# Mutating a nanobody against the toxin ParE1/3/4

The starting design was a 124-residue nanobody, modelled with its CDR2 and CDR3 loops against the toxin ParE1/3/4 from Phyllobacterium.

Target sequence: MNYRILFHPRAEQDLIDLHRYIQESAGTVRALAYLSAIKAFCMSLATFPERGTVRDDIMQGIRIIGFKRTVSVAFLVKSDTVLILGVFYGGRNIAHDTFEDRD

Starting nanobody: DVQLVESGGGLVQAGGSLRLSCAASGFTFSNSYMYWGRQAPGKGREWVSGISLAGIITAYASSVKGRFTISRDNAKNTLYLQMNNLKPEDTALYYCARNPGKYLATDDPDFDHWGQGTQVTVSS

Folding the sequences together gives this model.
Amino acid sequence: MNYRILFHPRAEQDLIDLHRYIQESAGTVRALAYLSAIKAFCMSLATFPERGTVRDDIMQGIRIIGFKRTVSVAFLVKSDTVLILGVFYGGRNIAHDTFEDRD
Amino acid sequence: DVQLVESGGGLVQAGGSLRLSCAASGFTFSNSYMYWGRQAPGKGREWVSGISLAGIITAYASSVKGRFTISRDNAKNTLYLQMNNLKPEDTALYYCARNPGKYLATDDPDFDHWGQGTQVTVSS
């Protein structure tokens, strides 16, 4: 079963911020490749999306899944959709207030 | 008075390329998800592509994926569609559209506004 993938605008902003960070530290070529890989990973959640760790303490039903041990993707799974809520660098503390404007 | 004005259509041989533009006015372009659609003669509307607010995330109908590239320039309030390796079945009236929904849809969204369109005709 293929789920529809939706991106919250704050998740796009997270991707912009991460791209800038990697570009400044590792150069444009690596930053573009990494961004492309993250986007492809998000799209892969269209199949078998009930992955990662459920973190109801942060937001009811939210799932957190790691990508390449450096990035966390936060998302919700509904009946036929996956909503990508955020993309975070792995050392960042993800808490309830991170998502107050993201549901 | 939302306005969307497409340009760049024309007659092209199969295998050729065209670049469509859509000039937007009457709304905050950078806050709207933007889309391309098309309509062939005697057929219903077909969703072609969509793009996120900053242009980082894009989506395509399976019939055009790998051949078409959507982009936007928020400083110029302009949406683009680069069409490569064109086929006769791509012949249609192409229009840009918006849906001010909360999220980017990565499949066939509903639209609230669209332009008059620009004709693309692909000859064999």

Residues are numbered sequentially along each chain, not by an antibody scheme. All structures and binding outcomes described here were computed by a prediction model rather than measured.

CDR2 gathered around Glu12, on a target helix, making hydrogen bonds to it from Ser52 and from the backbone of Leu53 through Ile56. In the same loop, Ala54, Ile56 and Ile57 covered a surface that included the target's Phe7, Leu15, Ile16 and Leu35. CDR3 lay along a target strand. Its Tyr103 rested on the target's Leu6 through Pro9 and Leu83, its Thr106 bonded to the backbone of target Ile5, and its Asp107 formed a salt bridge with target Arg4. Each round tested one mutation on the incumbent, the best design up to that point.

Round 1. D108E, in CDR3, came out ahead of the starting design in the prediction. Asp108 had made no consistent contact with the target, while the longer glutamate just grazed target Arg4. Nearby, binder Leu104 and Thr106 gained backbone-to-backbone hydrogen bonds with target Phe7 and Ile5, respectively, and Leu104 also settled against Phe7. The benefit may have come from this closer pairing of loop and strand more than from the glutamate's own contact. The mutant became the incumbent.

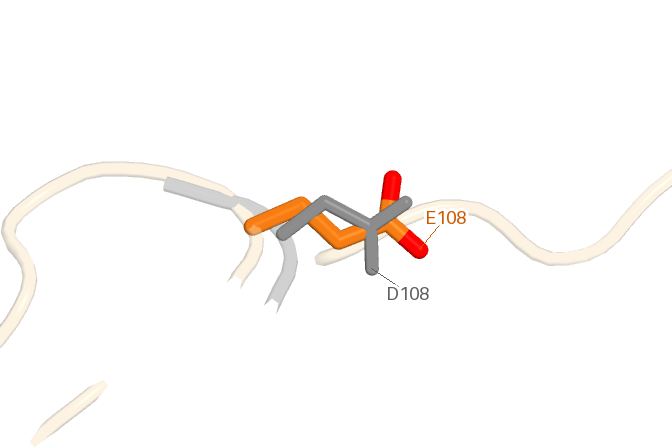
D108E, with no target residue near enough to draw; close-ups show the old side chain in gray, the new one in orange and any target residues in blue. Each close-up shows one of several predicted models, with close polar atoms joined by dashes; the text goes by what most predictions agree on, which may be fewer bonds.

Round 2. L53P, in CDR2, scored far below the incumbent. Leu53 had bonded to target Glu12 through its backbone, and with proline there the model could not place the nanobody reliably. Proline lacks an amide hydrogen and restricts the backbone, so it probably disrupted the loop's hold on the glutamate. Leucine stayed.

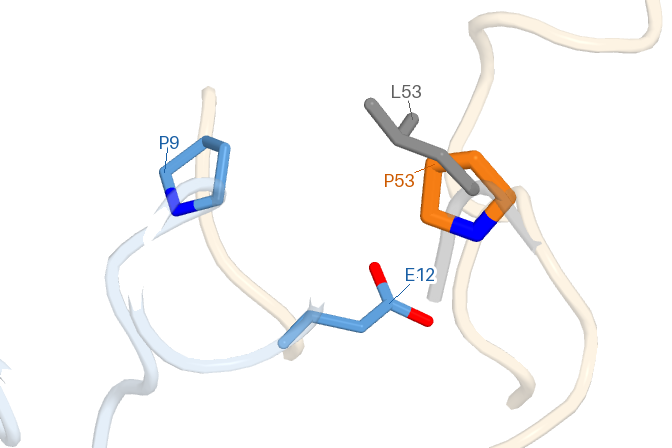
L53P beside the target's Pro9 and Glu12.

Round 3. With A105K, in CDR3, predicted affinity was about the same. Ala105 had brushed the target's Arg4, Ile5 and Leu6, whereas lysine found no lasting contact. Other contacts shifted both ways: binder Ile56 reached target Leu15, binder Ile57 traded target Glu12 and Leu15 for Lys39, and binder Leu104 lost its backbone bond to target Phe7. The gains and losses may have cancelled, and the mutation was not kept.

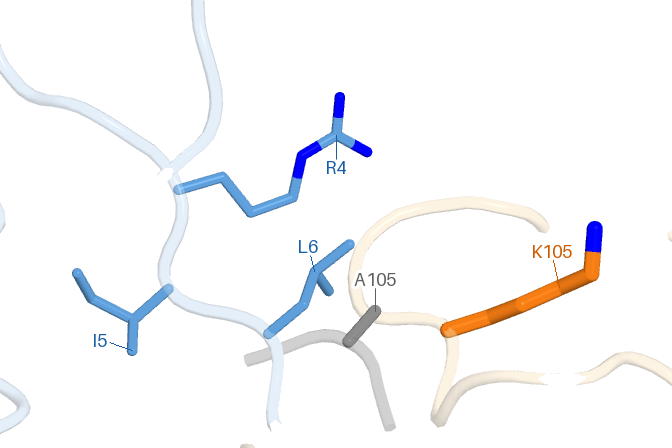
A105K with the target's Arg4, Ile5 and Leu6.

Round 4. L53Y, in CDR2, came out behind in the prediction. Tyrosine preserved the backbone bond to target Glu12 and added a contact with target Pro9, but over in CDR3, Leu104 no longer rested on target Phe7. The bulkier side chain may have bought its local contact at the expense of the other loop's fit. The incumbent stood.

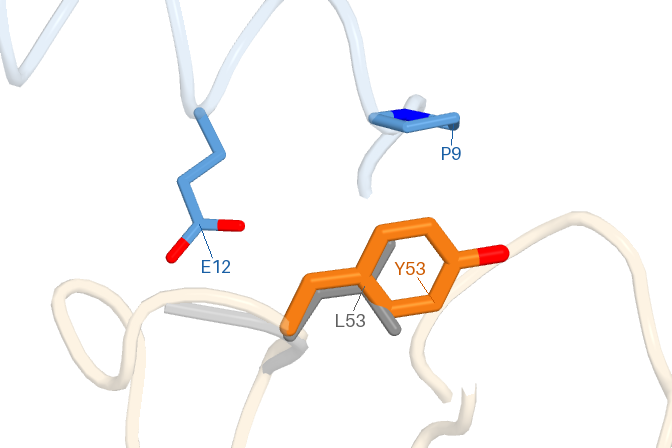
L53Y near the target's Pro9 and Glu12.

Round 5. P109R, in CDR3, made the nanobody far less likely to bind, by the model. Pro109 had no regular contact with the target, yet the mutant yielded no trustworthy arrangement of the complex, so the contacts do not explain the result. Proline may have held the loop in shape, or arginine may have been repelled by the nearby target Arg4. The mutation was dropped.

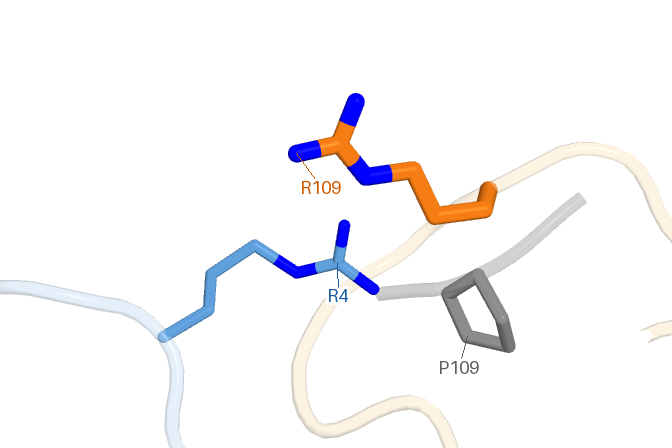
P109R and the target's Arg4.

Round 6. Predicted affinity was much lower with I57T, in CDR2. Ile57 had nestled against the target's Phe7, Glu12 and Leu15, where strand and helix meet, and the mutant's position on the target was uncertain. Threonine is branched like isoleucine but smaller and polar, which suggests that this largely hydrophobic spot needed a full nonpolar side chain. Isoleucine was retained.

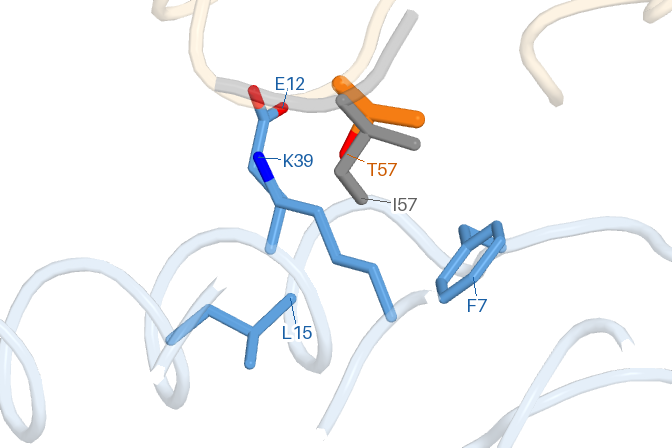
I57T among the target's Phe7, Glu12, Leu15 and Lys39.

Round 7. L53I, in CDR2, scored below the incumbent. The backbone bond to target Glu12 survived, but binder Leu104 lost its packing against target Phe7, as it had with tyrosine at position 53. Although Leu53 bonded to the target only through its backbone, its side-chain shape seemed to influence how the whole nanobody sat. Leucine again stayed.

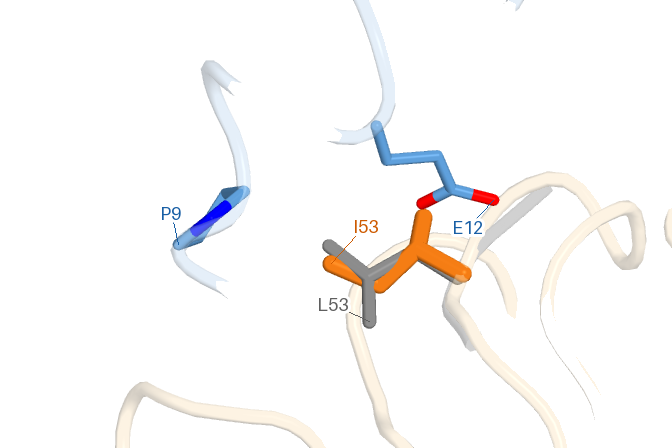
L53I next to the target's Pro9 and Glu12.

Round 8. I56F, in CDR2, scored above the incumbent. Ile56 had by this stage been lying against the target's Glu12 and Ile16, with backbone hydrogen bonds to Glu12 and Lys39. Phenylalanine kept all of these and also reached the target's Leu15, His19 and Leu35. Its broad ring apparently covered more of this mostly nonpolar helical surface without disturbing the loop's backbone. The mutation was carried forward with D108E.

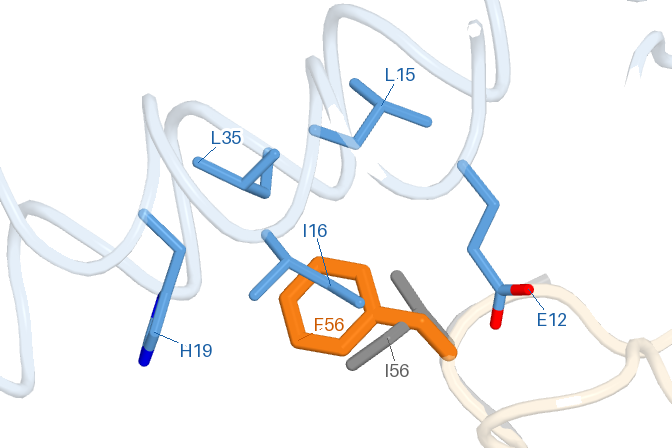
I56F with the target's Glu12, Leu15, Ile16, His19 and Leu35.

Round 9. Y103M, in CDR3, fell far behind in the prediction. Methionine touched the same target residues as tyrosine, namely Leu6, Phe7, His8 and Leu83, but the hydrogen bond to the backbone of the target's terminal Asp103 disappeared. Binder Leu104 also lost its packing against target Phe7. A flexible chain was probably a poor substitute for a flat ring with a polar tip, even among the same neighbours. Tyrosine remained.

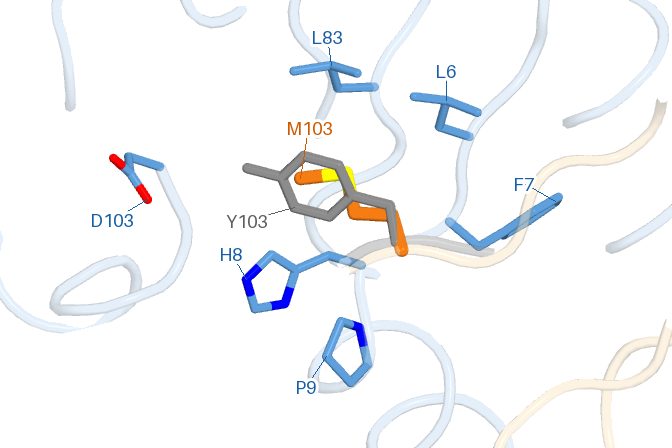
Binder mutation Y103M with the target's Leu6, Phe7, His8, Pro9, Leu83 and Asp103.

Round 10. L104V, in CDR3, lowered predicted affinity sharply. Leu104 had both leaned on target Phe7 and paired with its backbone, while valine only skimmed the target's Ile5, Leu6 and Phe7. Binder Tyr103 and Thr106 picked up some packing, but hydrogen bonds were lost from binder Leu53 to target Glu12 and from binder Tyr103 to target Asp103. Valine branches at the beta carbon, right beside the backbone, and that shape may have fitted badly where loop met strand. It was discarded.

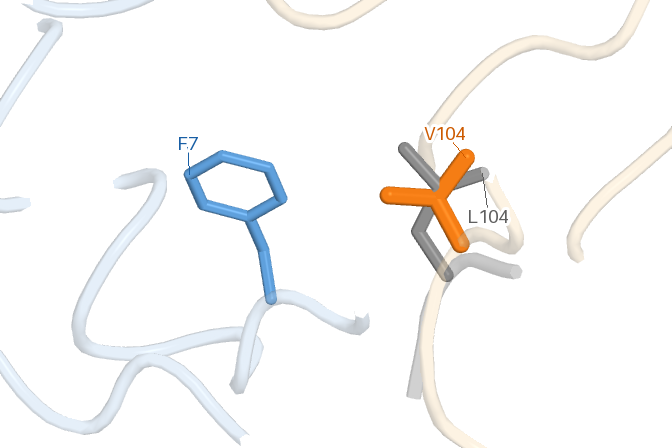
L104V beside the target's Phe7.

Round 11. S52H, in CDR2, scored far below the incumbent. Serine had simply made a hydrogen bond to target Glu12. Histidine did so too, and in addition bonded to the backbone of target Phe7 and pressed against both residues. However, binder Leu104 lost its backbone bond and packing with Phe7, and binder Tyr103 lost its bond to target Asp103. The larger residue seems to have crowded CDR3 away from Phe7, a cost that its own contacts did not repay. Serine was kept.

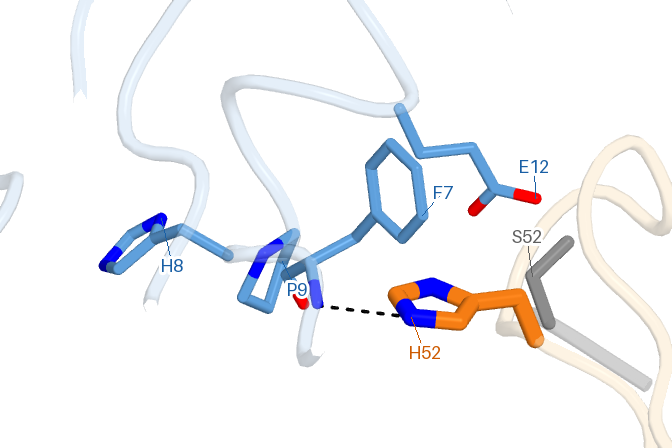
S52H with the target's Phe7, His8, Pro9 and Glu12.

Round 12. By the model, D107V, in CDR3, left the nanobody less likely to bind. Valine still lay against target Arg4, and binder Thr106 gained packing with target Ile5, but the salt bridge to Arg4 was gone. The aspartate's value therefore appeared to lie in its charge, which nonpolar contact did not replace. The incumbent was unchanged.

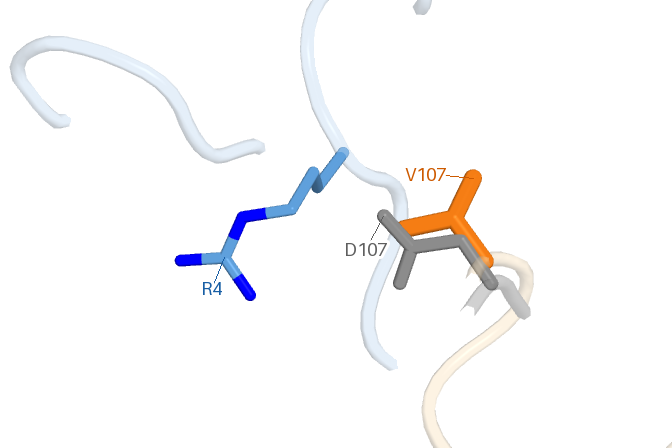
D107V next to the target's Arg4.

Round 13. With N99S, in CDR3, predicted affinity was higher. Neither asparagine nor serine made persistent contact with the target, so the contacts offer no explanation. A smaller residue near the base of CDR3 might have suited the loop's bound shape, but that is conjecture. N99S joined D108E and I56F in the incumbent.

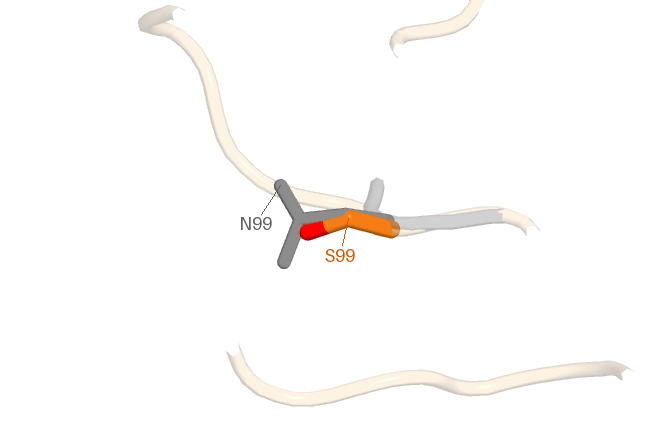
N99S, with no target residue close enough to be shown.

Round 14. L104I, in CDR3, came out far behind in the prediction. Isoleucine kept leucine's backbone bond and packing with target Phe7 and even added contact with target Glu12, so the contacts alone do not account for the drop. It shares beta branching with valine, and their similar outcomes suggested that bulk next to the backbone was unwelcome here. The mutation was set aside.

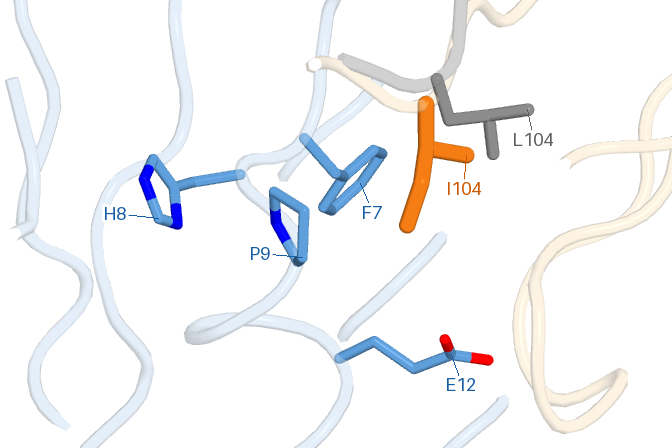
L104I with the target's Phe7, His8, Pro9 and Glu12.

Round 15. Y103F, in CDR3, gave a lower predicted affinity. In this incumbent, Tyr103 lay against the target's Leu6, His8 and Leu83, and phenylalanine kept those contacts while adding target Phe7 and Pro9. The tyrosine's earlier bond to target Asp103 was already absent from the incumbent's model, so its loss cannot safely be blamed. Taken with the larger drop for methionine, the result suggested that the ring mattered and that the hydroxyl helped in some way the contacts did not reveal. Tyrosine stayed.

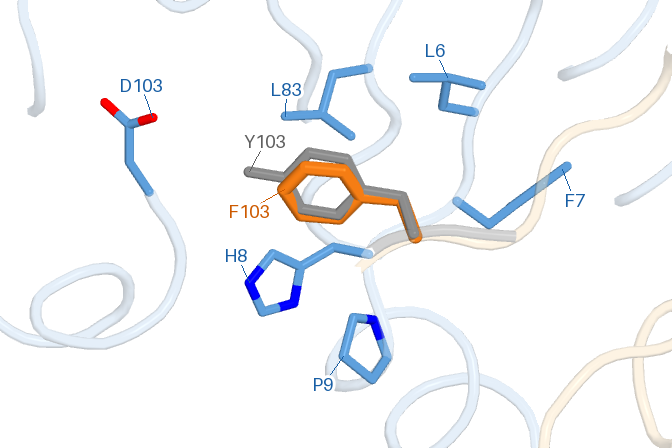
Binder mutation Y103F among the target's Leu6, Phe7, His8, Pro9, Leu83 and Asp103.

Round 16. L104F, in CDR3, made binding more likely, by the model. Like leucine, phenylalanine paired with the backbone of target Phe7 and rested against that residue. Further along the loop, Glu108 gained a backbone hydrogen bond to target Arg4. Phenylalanine is unbranched at the beta carbon and offers a wide aromatic face, which may have improved the fit against Phe7 and helped seat the loop. The mutant became the incumbent.

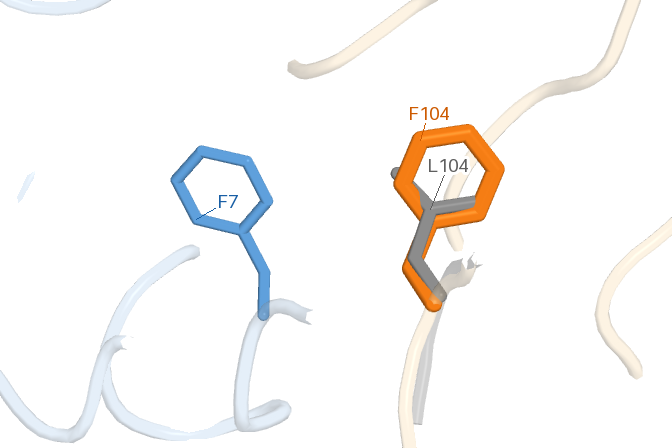
L104F and the target's Phe7.

Round 17. F104Y, in CDR3, scored about level with the incumbent. Tyrosine made the same backbone bond and packing with target Phe7, and its hydroxyl found no new partner on the target. The position seemed to accept either ring, and phenylalanine was retained.

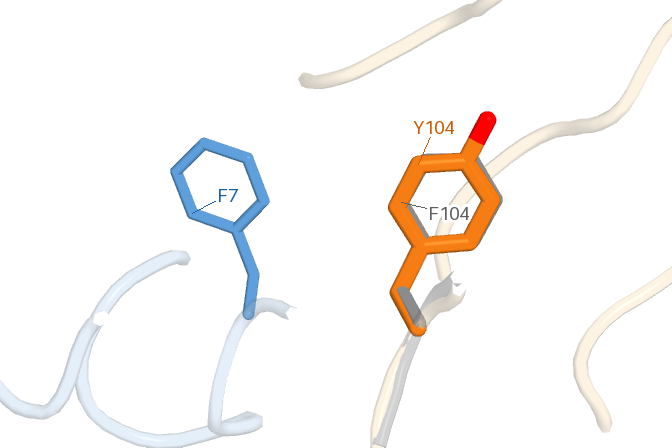
F104Y alongside the target's Phe7.

The best design overall was the one from round 16, carrying I56F, N99S, L104F and D108E. It came out far ahead of the starting nanobody in the prediction, and its interface was modelled with confidence.

Final nanobody: DVQLVESGGGLVQAGGSLRLSCAASGFTFSNSYMYWGRQAPGKGREWVSGISLAGFITAYASSVKGRFTISRDNAKNTLYLQMNNLKPEDTALYYCARSPGKYFATDEPDFDHWGQGTQVTVSS

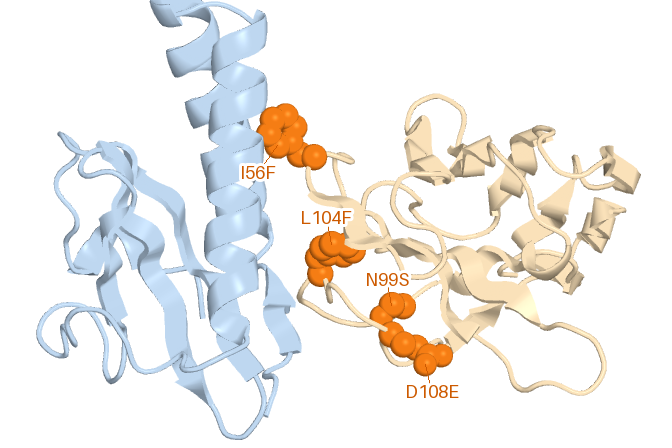
The final complex, with the target in pale blue, the nanobody in pale orange and the side chains that differ from the start as orange spheres.

On the target's helical surface, the predictions favored a CDR2 that surrounded target Glu12 with hydrogen bonds, from a small Ser52 and the backbone of binder residues 53 to 56. Leucine was preferred at position 53 over tyrosine, isoleucine and especially proline. An aromatic Phe56 suited the patch formed by the target's Leu15, Ile16, His19 and Leu35, and a nonpolar Ile57 suited the target's Phe7 and Leu15. A bulky histidine at 52 and a polar threonine at 57 were both heavily penalized.

Along the target's strand, the predictions favored a CDR3 whose residues 104 and 106 paired backbone to backbone with target Phe7 and Ile5. The preferred binder side chains were tyrosine at 103, phenylalanine or tyrosine at 104, and a negatively charged aspartate at 107 facing target Arg4. Ser99, Glu108 and Pro109 were also favored, despite little or no side-chain contact with the target. The changes to avoid in this loop, by the model, were loss of the ring or hydroxyl at 103, beta branching at 104, loss of the charge at 107, and arginine in place of the proline at 109.